# Side-chain replacements in a minibinder against TsaE

The target was the tRNA threonylcarbamoyladenosine biosynthesis protein TsaE from Desulfobotulus.

Target sequence: METLSITRKSHSPEESFRLAESLGLRIQTPCRIALYGDLGAGKTHFVQGLASGLGVAEGSYVTSPSYALIHSYEARLPLHHADLYRLSHSDEVFDIGLYELMASEAVTVVEWAERMEGMEIFDLEIRIEIHGESERTIRAQASGLHFQDLLRSWQQVSHPE

Starting minibinder: QDRTERARGFASAMHRVYKRLRKEGVDRADLNRAFAIIFKLFLRFQAFDEETTARLDAMSAEEILAYLRRLEERLR

The predicted pose of the binder on its target:
């Protein structure tokens, strides 16, 4: 029932990428991640950092069909990146196969997760807030002991480089 | 394993239940709550077999919602 919330500040896109990368390095088990933030907050850039930390090779390689609104990458754990911006109803999430991926042995990151409205369906909830041209606050929340420990580890050792 | 196959079976079964509840006019909030409960049950127990699916397929929308509310209380 209890949750842990950790806040990280970022002063540049590069710092945001490195924070996301350090989080990705620590993810060793299947993980469902909700990613929130206004348009232009840097959500996709954050996912690029996560992908790097998971071991996704730089540059383009095997991807999902573009019409599926989900891009998948080979990594230490498969990474599925979904963007629900264009969906009108939560039931359309079934049509794109997202729930199947979320239940699998993978890291699944969902942008615009508000469309799902489910409570306690994600292991991590990450909110990026804009505070200036390059200033961001990255708030991460976990409700399970395993992912709370992961966030504590992320808080302790991560230094912007 | 079997986990990937189970996830596919789970997702397919849940899609059928969700579509039926929607067709019967269950409101959006109740639909979303029902799915979240079922998803959390699958993640926790990793059990969603043909027998469970058949039982859900035989229930009315009202019965499904009542059943899921009871299970949600058990998860707490």
């Amino acid at each position: 029932m209890e949750t842990l919330s950790i806040t990280r500040k970022s002063h540049s896109p590069e710092e945001s990428f490195r924070l996301a990368e350090s989080l990705g390095l620590r993810i060793q088990t299947p993980c469902r991640i909700a990613l929130y933030g206004d348009l232009g907050a840097g959500k996709t850039h954050f996912v690029q950092g996560l992908a790097s930390g998971l071991g996704v090779a730089e540059g383009s390689y095997v991807t999902s069909p573009s019409y599926a609104l989900i891009h998948s990458y080979e990594a230490r754990l498969p990474l599925h990146h979904a963007d629900l911006y264009r969906l009108s109803h939560s039931d359309e999430v079934f049509d794109i196969g997202l729930y199947e991926l979320m239940a699998s042995e993978a890291v699944t990151v969902v942008e615009w997760a508000e469309r799902m409205e489910g409570m306690e369906i994600f292991d991590l909830e990450i909110r990026i807030e804009i505070h200036g041209e390059s200033e961001r606050t990255i708030r991460a929340q976990a409700s399970g002991l395993h992912f709370q420990d992961l966030l504590r580890s992320w808080q302790q050792v991560s230094h912007p480089e | 394993q079997d986990r990937t196959e189970r996830a596919r079976g789970f997702a397919s079964a849940m899609h059928r239940v969700y579509k039926r509840l929607r067709k019967e006019g269950v409101d959006r909030a109740d639909l979303n709550r029902a799915f979240a409960i079922i998803f959390k049950l699958f993640l926790r127990f990793q059990a969603f077999d043909e027998e469970t699916t058949a039982r859900l397929d035989a229930m009315s929308a009202e019965e499904i919602l009542a059943y899921l509310r009871r299970l949600e209380e058990r998860l707490r």

All structures and binding outcomes described here were predicted by computation, and none was measured.

Variant 1. With p.Ala11Leu, predicted binding weakened. Ala11, in the binder's first helix, had rested against target Glu100, and with leucine there the complex could not be modelled with confidence. The site probably left too little room for a large hydrophobic group beside the acidic residue. The starting sequence remained the working design.

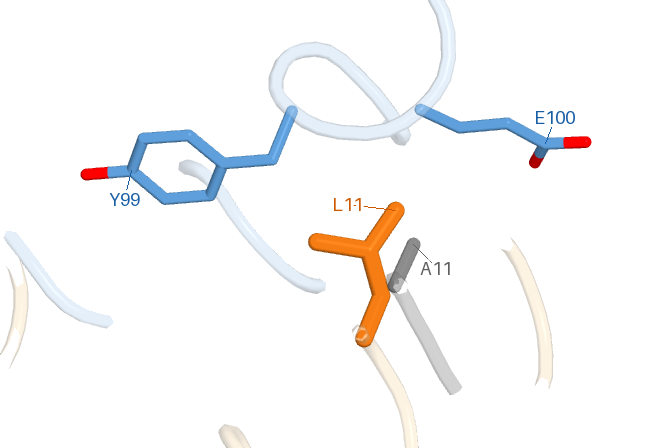
The p.Ala11Leu site near target Tyr99 and Glu100, with the old side chain gray, the new one orange and target residues blue, as in all close-ups. Each close-up shows one of several predicted models, with close polar atoms joined by dashes; the text counts only contacts that most of the models share.

Variant 2. Carrying p.Arg44Asp, the binder was expected to attach more firmly. Neither residue at this second-helix position kept steady contact with the target. Elsewhere, binder Tyr18 switched its hydrogen bond from target Ser90 to Asp91, and binder Lys40 lost its salt bridge to target Glu120. These shifts did not readily explain the gain, but the replacement entered the working design.

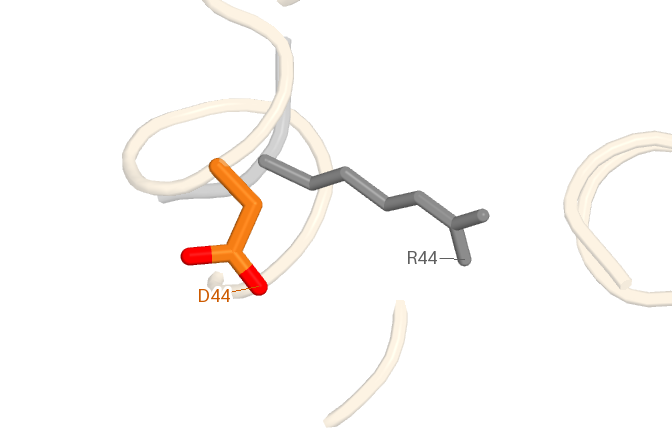
The p.Arg44Asp site, with no target residue close enough to be drawn.

Variant 3. For p.Phe39Tyr, the predicted association was strongly disfavored relative to the working design. Phe39, in the second helix, had packed against target Tyr99, Met102 and Ile121, whereas the tyrosine variant had no reliable placement. The added hydroxyl may have been hard to fit or hydrogen-bond in this largely nonpolar patch. Phenylalanine stayed.

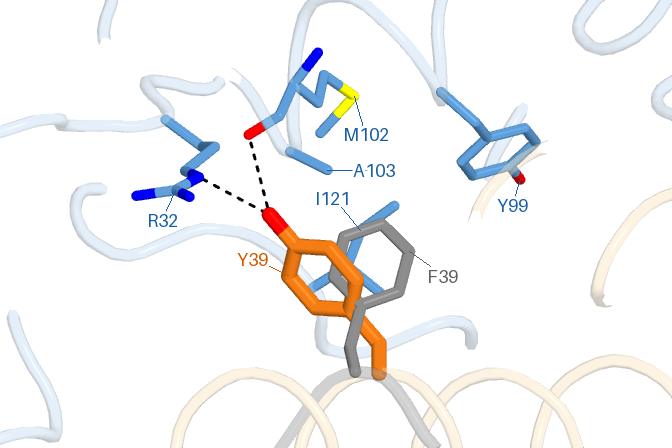
The p.Phe39Tyr site among target Arg32, Tyr99, Met102, Ala103 and Ile121.

Variant 4. With p.Leu43Phe, computed binding held roughly steady. One helical turn beyond Phe39, leucine had leaned on target Arg32, and the ring reached Ala103 as well. Binder Tyr18 regained its hydrogen bond to target Ser90, but binder Asn32 lost both its hydrogen bond to the target's Glu117 backbone and its packing on Met119. Gains and losses may have cancelled, and the replacement was not kept.

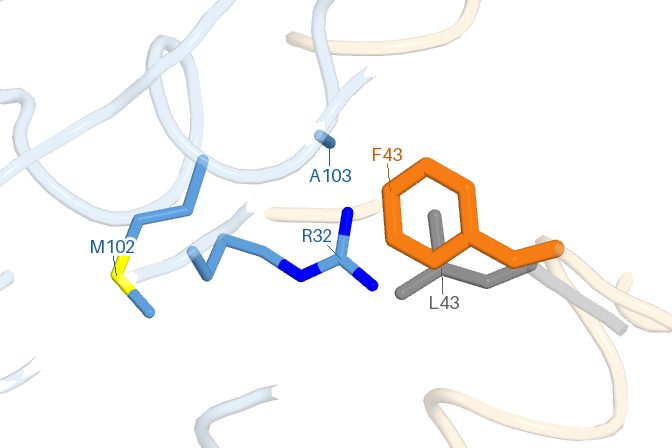
The p.Leu43Phe site beside target Arg32, Met102 and Ala103.

Variant 5. Carrying p.Phe42Met, the binder was predicted to hold the target less firmly. The ring in the second helix had covered target Ala103, while methionine only grazed Tyr99. Binder Arg22 picked up target His89, but binder Ala7 lost its packing on target Ala103, and binder Arg8 lost its packing and salt bridge with target Glu100. The rigid ring may therefore have helped seat the neighboring helix too. Phe42 was retained.

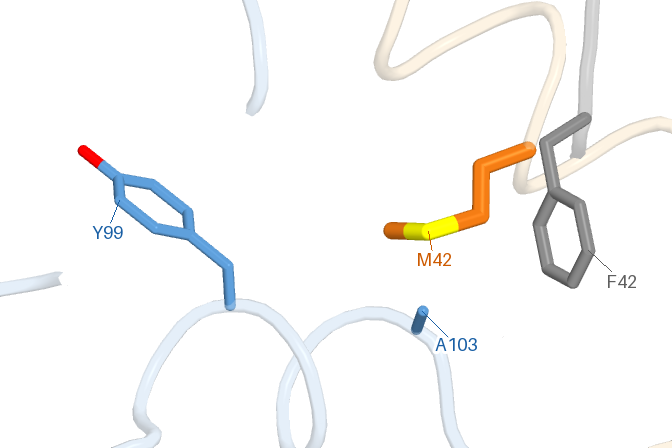
The p.Phe42Met site near target Tyr99 and Ala103.

Variant 6. For p.Leu43Val, the modelled association was favored over the working design. Valine only brushed target Arg32 and Ala103, giving up leucine's closer packing on Arg32, while binder Asn32 gained a hydrogen bond to the backbone of target Gly118. Since phenylalanine had brought no net benefit either, extensive contact here seemed unnecessary, and the shorter side chain may have let the second helix settle better. Val43 joined Asp44 in the working design.

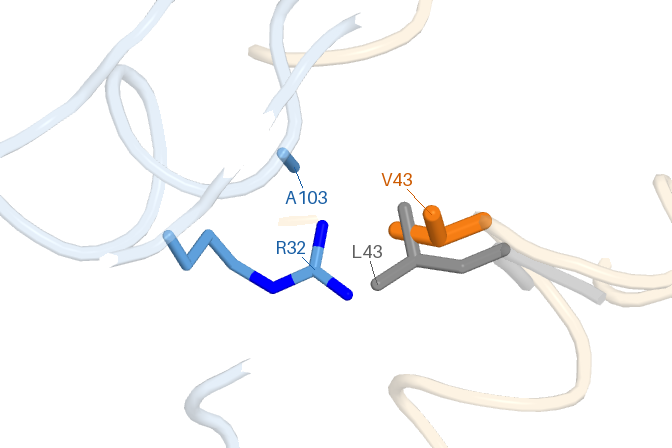
The p.Leu43Val site beside target Arg32 and Ala103.

Variant 7. With p.Leu31Gly, predicted binding was essentially unchanged. This second-helix leucine had made only glancing contact with target Met119, and glycine made no steady contact. Binder Val43 gained packing on target Ala103, while binder Met14 lost target Phe94 and binder Asn32 lost its bond to target Gly118. The leucine apparently added little to the interface, but its removal offered no advantage, so it stayed.

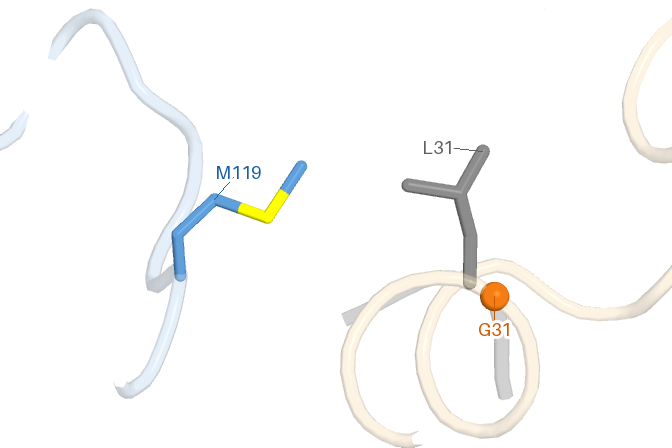
The p.Leu31Gly site near target Met119.

Variant 8. Carrying p.Arg28Gly, the binder was expected to attach less firmly. Arg28, early in the second helix, had packed against target Glu117 and formed a salt bridge with it. Glycine did neither, and binder Met14 also came away from target Phe94. The lost charge pair was a likely cause, perhaps compounded by glycine's poor helix-forming tendency. The working design kept its arginine.

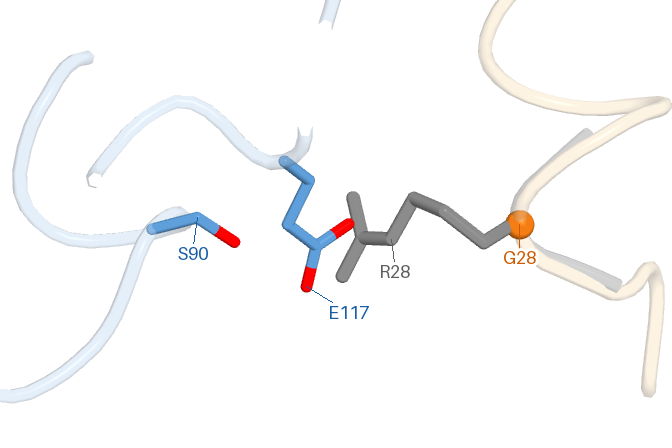
The p.Arg28Gly site with target Ser90 and Glu117.

Variant 9. For p.Ala7Leu, the computed association was much less favorable than that of the working design. Ala7, in the first helix, had lightly touched target Glu100, Ala103 and Ser104, and leucine left the binding geometry uncertain. The alanine's light contact probably reflected a close approach of the two chains, with no cavity to fill. The replacement was dropped.

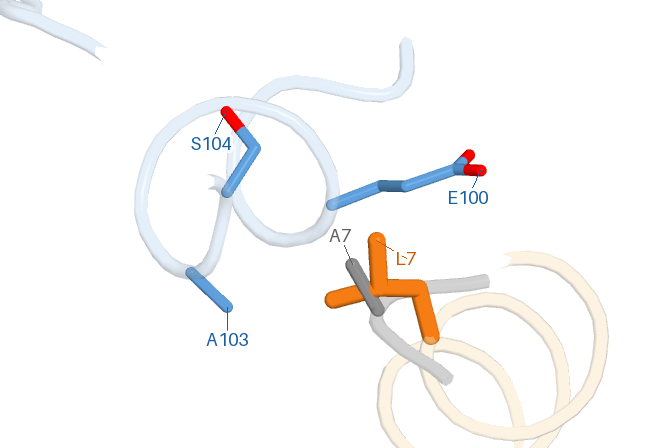
The p.Ala7Leu site facing target Glu100, Ala103 and Ser104.

Variant 10. With p.Phe39Met, predicted binding weakened. In the current working design, the ring touched target Arg32, Met102, Ala103 and Ile121. Methionine kept Ile121 and reached Tyr99 but lost the others, and binder Asn32 lost its hydrogen bond to target Gly118. A slender, flexible side chain seemed unable to cover the patch as the flat ring had, so Phe39 remained.

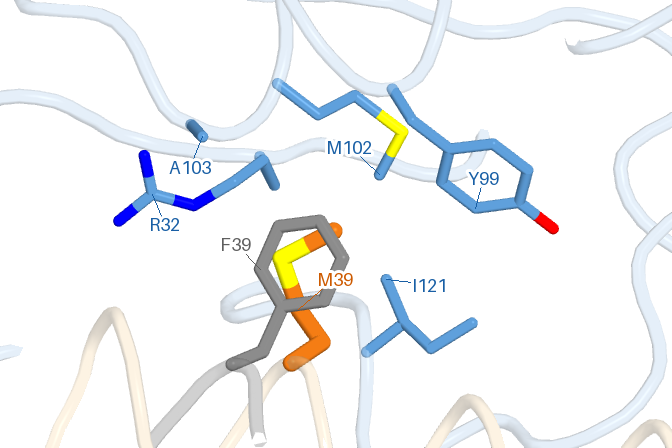
The p.Phe39Met site among target Arg32, Tyr99, Met102, Ala103 and Ile121.

Variant 11. Carrying p.Phe39Leu, the binder was predicted to attach far less firmly. The ring's packing on target Arg32, Met102, Ala103 and Ile121 gave way to a model with no dependable binding arrangement. Together with the tyrosine and methionine results, this suggested that the site needed both the shape and the nonpolar character of phenylalanine. Leucine was not adopted.

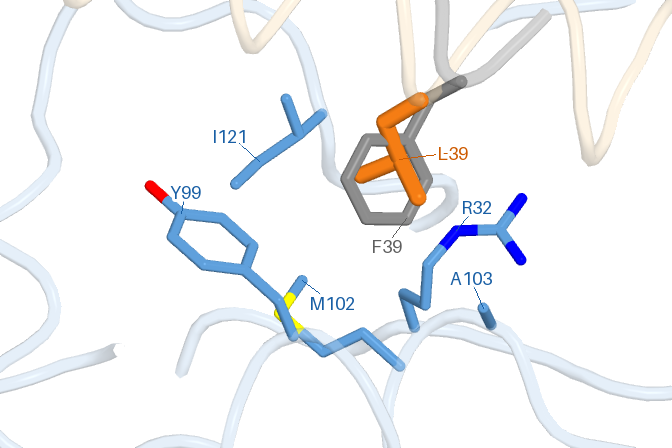
The p.Phe39Leu site among target Arg32, Tyr99, Met102, Ala103 and Ile121.

Variant 12. For p.Asp2Thr, the predicted association was strongly favored over the working design. Asp2, just ahead of the first helix, had no steady target contact, and threonine merely skimmed target Glu105. The larger change was at binder Arg3, which gave up its salt bridge to Glu105 and hydrogen-bonded to the backbone of target Ala103 and Ser104, despite approaching the like-charged target Arg32. Removing a negative charge near Glu105 may have allowed this end of the binder to lie closer. Thr2 was carried forward with Val43 and Asp44.

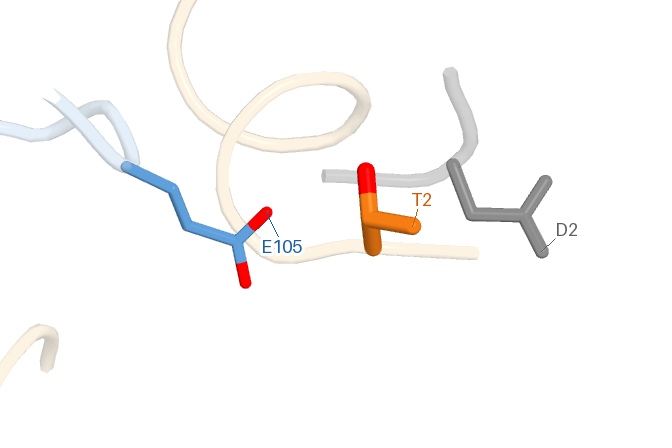
The p.Asp2Thr site near target Glu105.

Variant 13. With p.Tyr18Phe, modelled binding weakened. Tyr18, in the first helix, had packed on target Asp91 and Phe94 and hydrogen-bonded to Asp91, whereas phenylalanine kept only Phe94. Binder Phe35 gained packing on target Tyr99 and Ile121, and binder Val43 on target Ala103, while binder Arg28 lost its packing on target Glu117. Because the replacement removed only the hydroxyl, the bond to Asp91 was probably valuable. Tyrosine was kept.

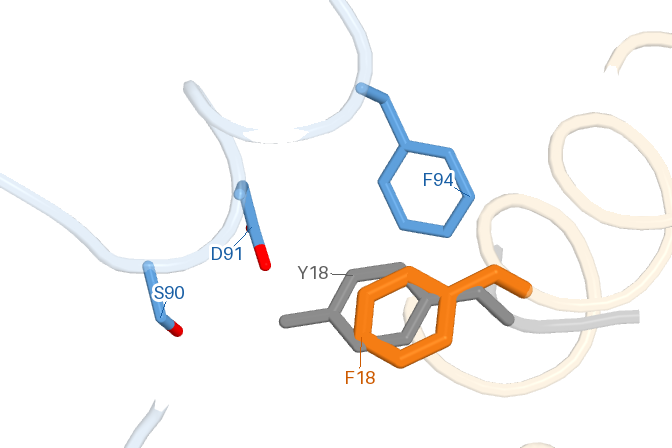
The p.Tyr18Phe site with target Ser90, Asp91 and Phe94.

Variant 14. Carrying p.Phe39Met, now alongside Thr2, the binder was expected to attach much less firmly. The ring had spanned target Arg32, Tyr99, Met102, Ala103 and Ile121, and this time the methionine variant could not be positioned convincingly. The improvement at the binder's N-terminus evidently had not made the ring dispensable, and the working design stood.

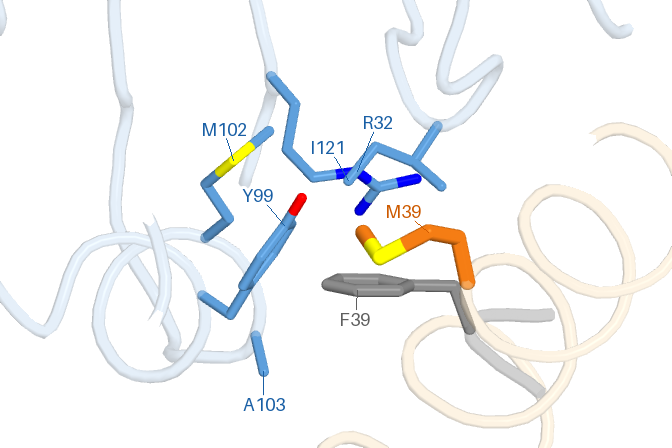
The p.Phe39Met variant laid onto the earlier design's pose, with target Arg32, Tyr99, Met102, Ala103 and Ile121.

Variant 15. For p.Ala7Ile, the computed association was heavily disfavored relative to the working design. Isoleucine packed on target Glu100, Ala103 and Ser104, just as alanine now did, and binder Tyr18 gained a hydrogen bond to target Ser90. However, binder Arg3 moved away from target Arg32 and lost its Ser104 backbone bond and its packing on Glu105. As with leucine, the extra bulk probably pushed the start of the helix off the target. Ala7 stayed.

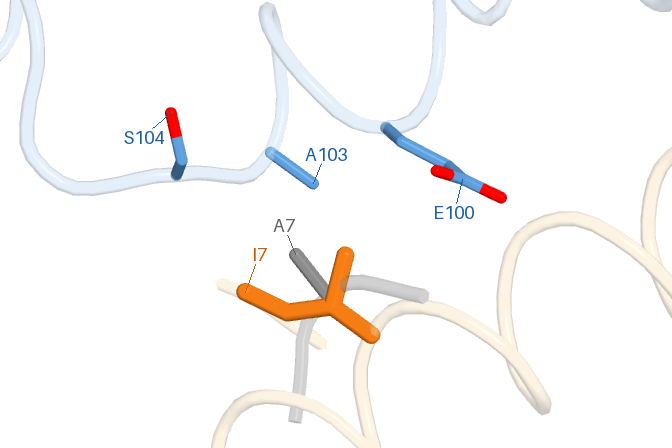
The p.Ala7Ile site facing target Glu100, Ala103 and Ser104.

Variant 16. With p.Arg3Tyr, predicted binding weakened sharply. At the start of the first helix, tyrosine avoided the like-charge approach to target Arg32, kept the Ala103 backbone bond and packed on Ser104 and Glu105, but it lost the Ser104 backbone bond. Binder Thr4 also lost its packing on target Ser104 and its hydrogen bonds to the backbone and side chain of Glu105. New packing of binder Tyr18 on target Met119 and binder Val43 on target Ala103 did not compensate. Arginine, whose flexibility and multiple hydrogen-bond donors seemed to suit this loop, was retained.

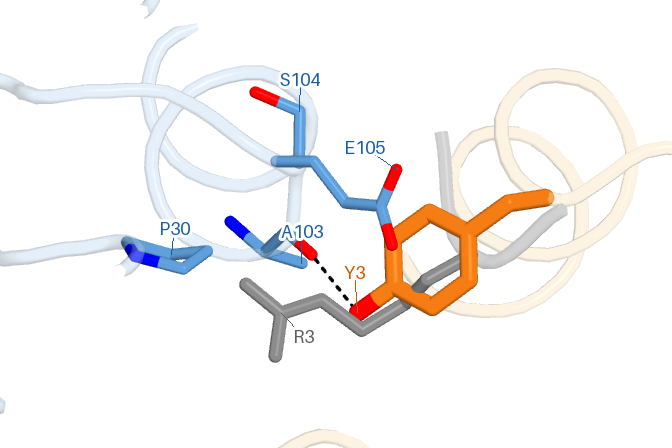
The p.Arg3Tyr site with target Pro30, Ala103, Ser104 and Glu105.

Variant 17. Carrying p.Arg8Lys, the binder was predicted to attach with about equal firmness. Both residues packed against target Glu100 from the first helix, but only arginine formed a salt bridge. That bridge was apparently not essential, at least while a long, positive side chain remained. The working design was left as it was.

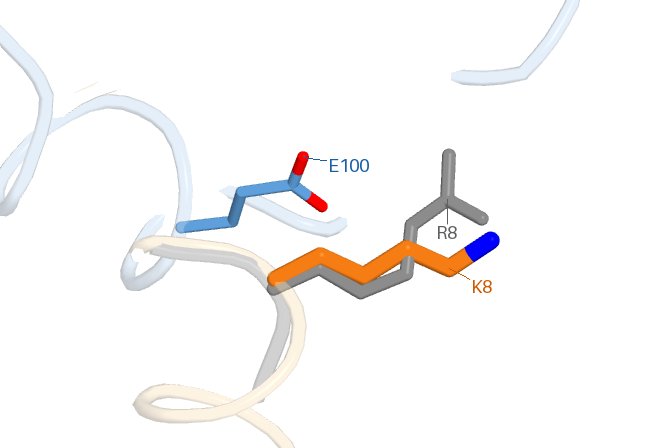
The p.Arg8Lys site beside target Glu100.

The best design overall was p.Asp2Thr/p.Leu43Val/p.Arg44Asp. Its interface was modelled with confidence, and its predicted binding was far better than that of the starting sequence.

Final minibinder: QTRTERARGFASAMHRVYKRLRKEGVDRADLNRAFAIIFKLFVDFQAFDEETTARLDAMSAEEILAYLRRLEERLR

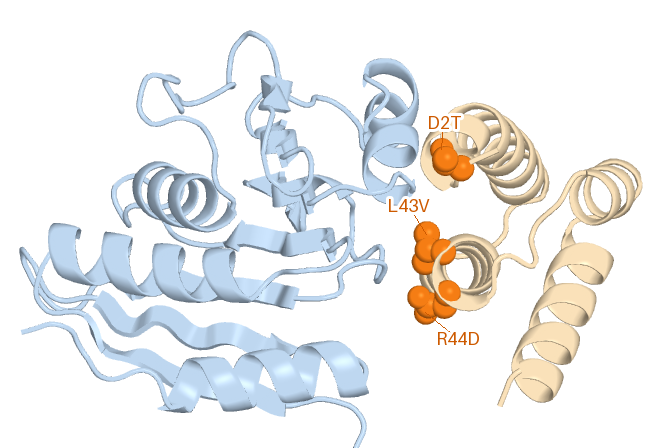
The whole final complex, with the target pale blue, the binder pale orange and the side chains that differ from the start shown as orange spheres.

The predictions favored an aromatic core with polar anchors around it. Binder position 39 needed phenylalanine against target Tyr99, Met102, Ala103 and Ile121, and position 42 did better with phenylalanine than methionine over target Ala103. Binder Met14, His15 and Phe35 covered target Phe94, although they were never varied. Around this core, the models preferred tyrosine at binder position 18 for target Asp91, arginine at 28 for target Glu117, and arginine at 3 for the backbone of target Ala103 and Ser104, with binder Thr4 bonding to target Glu105. Either arginine or lysine served at position 8. Small side chains were favored at binder positions 7 and 11, threonine at 2, valine at 43 and, for unclear reasons, aspartate at 44. The main things to avoid were bulk where the first helix passed target Glu100, an acidic residue at binder position 2, loss of the polar anchors, and tyrosine, methionine or leucine in place of Phe39.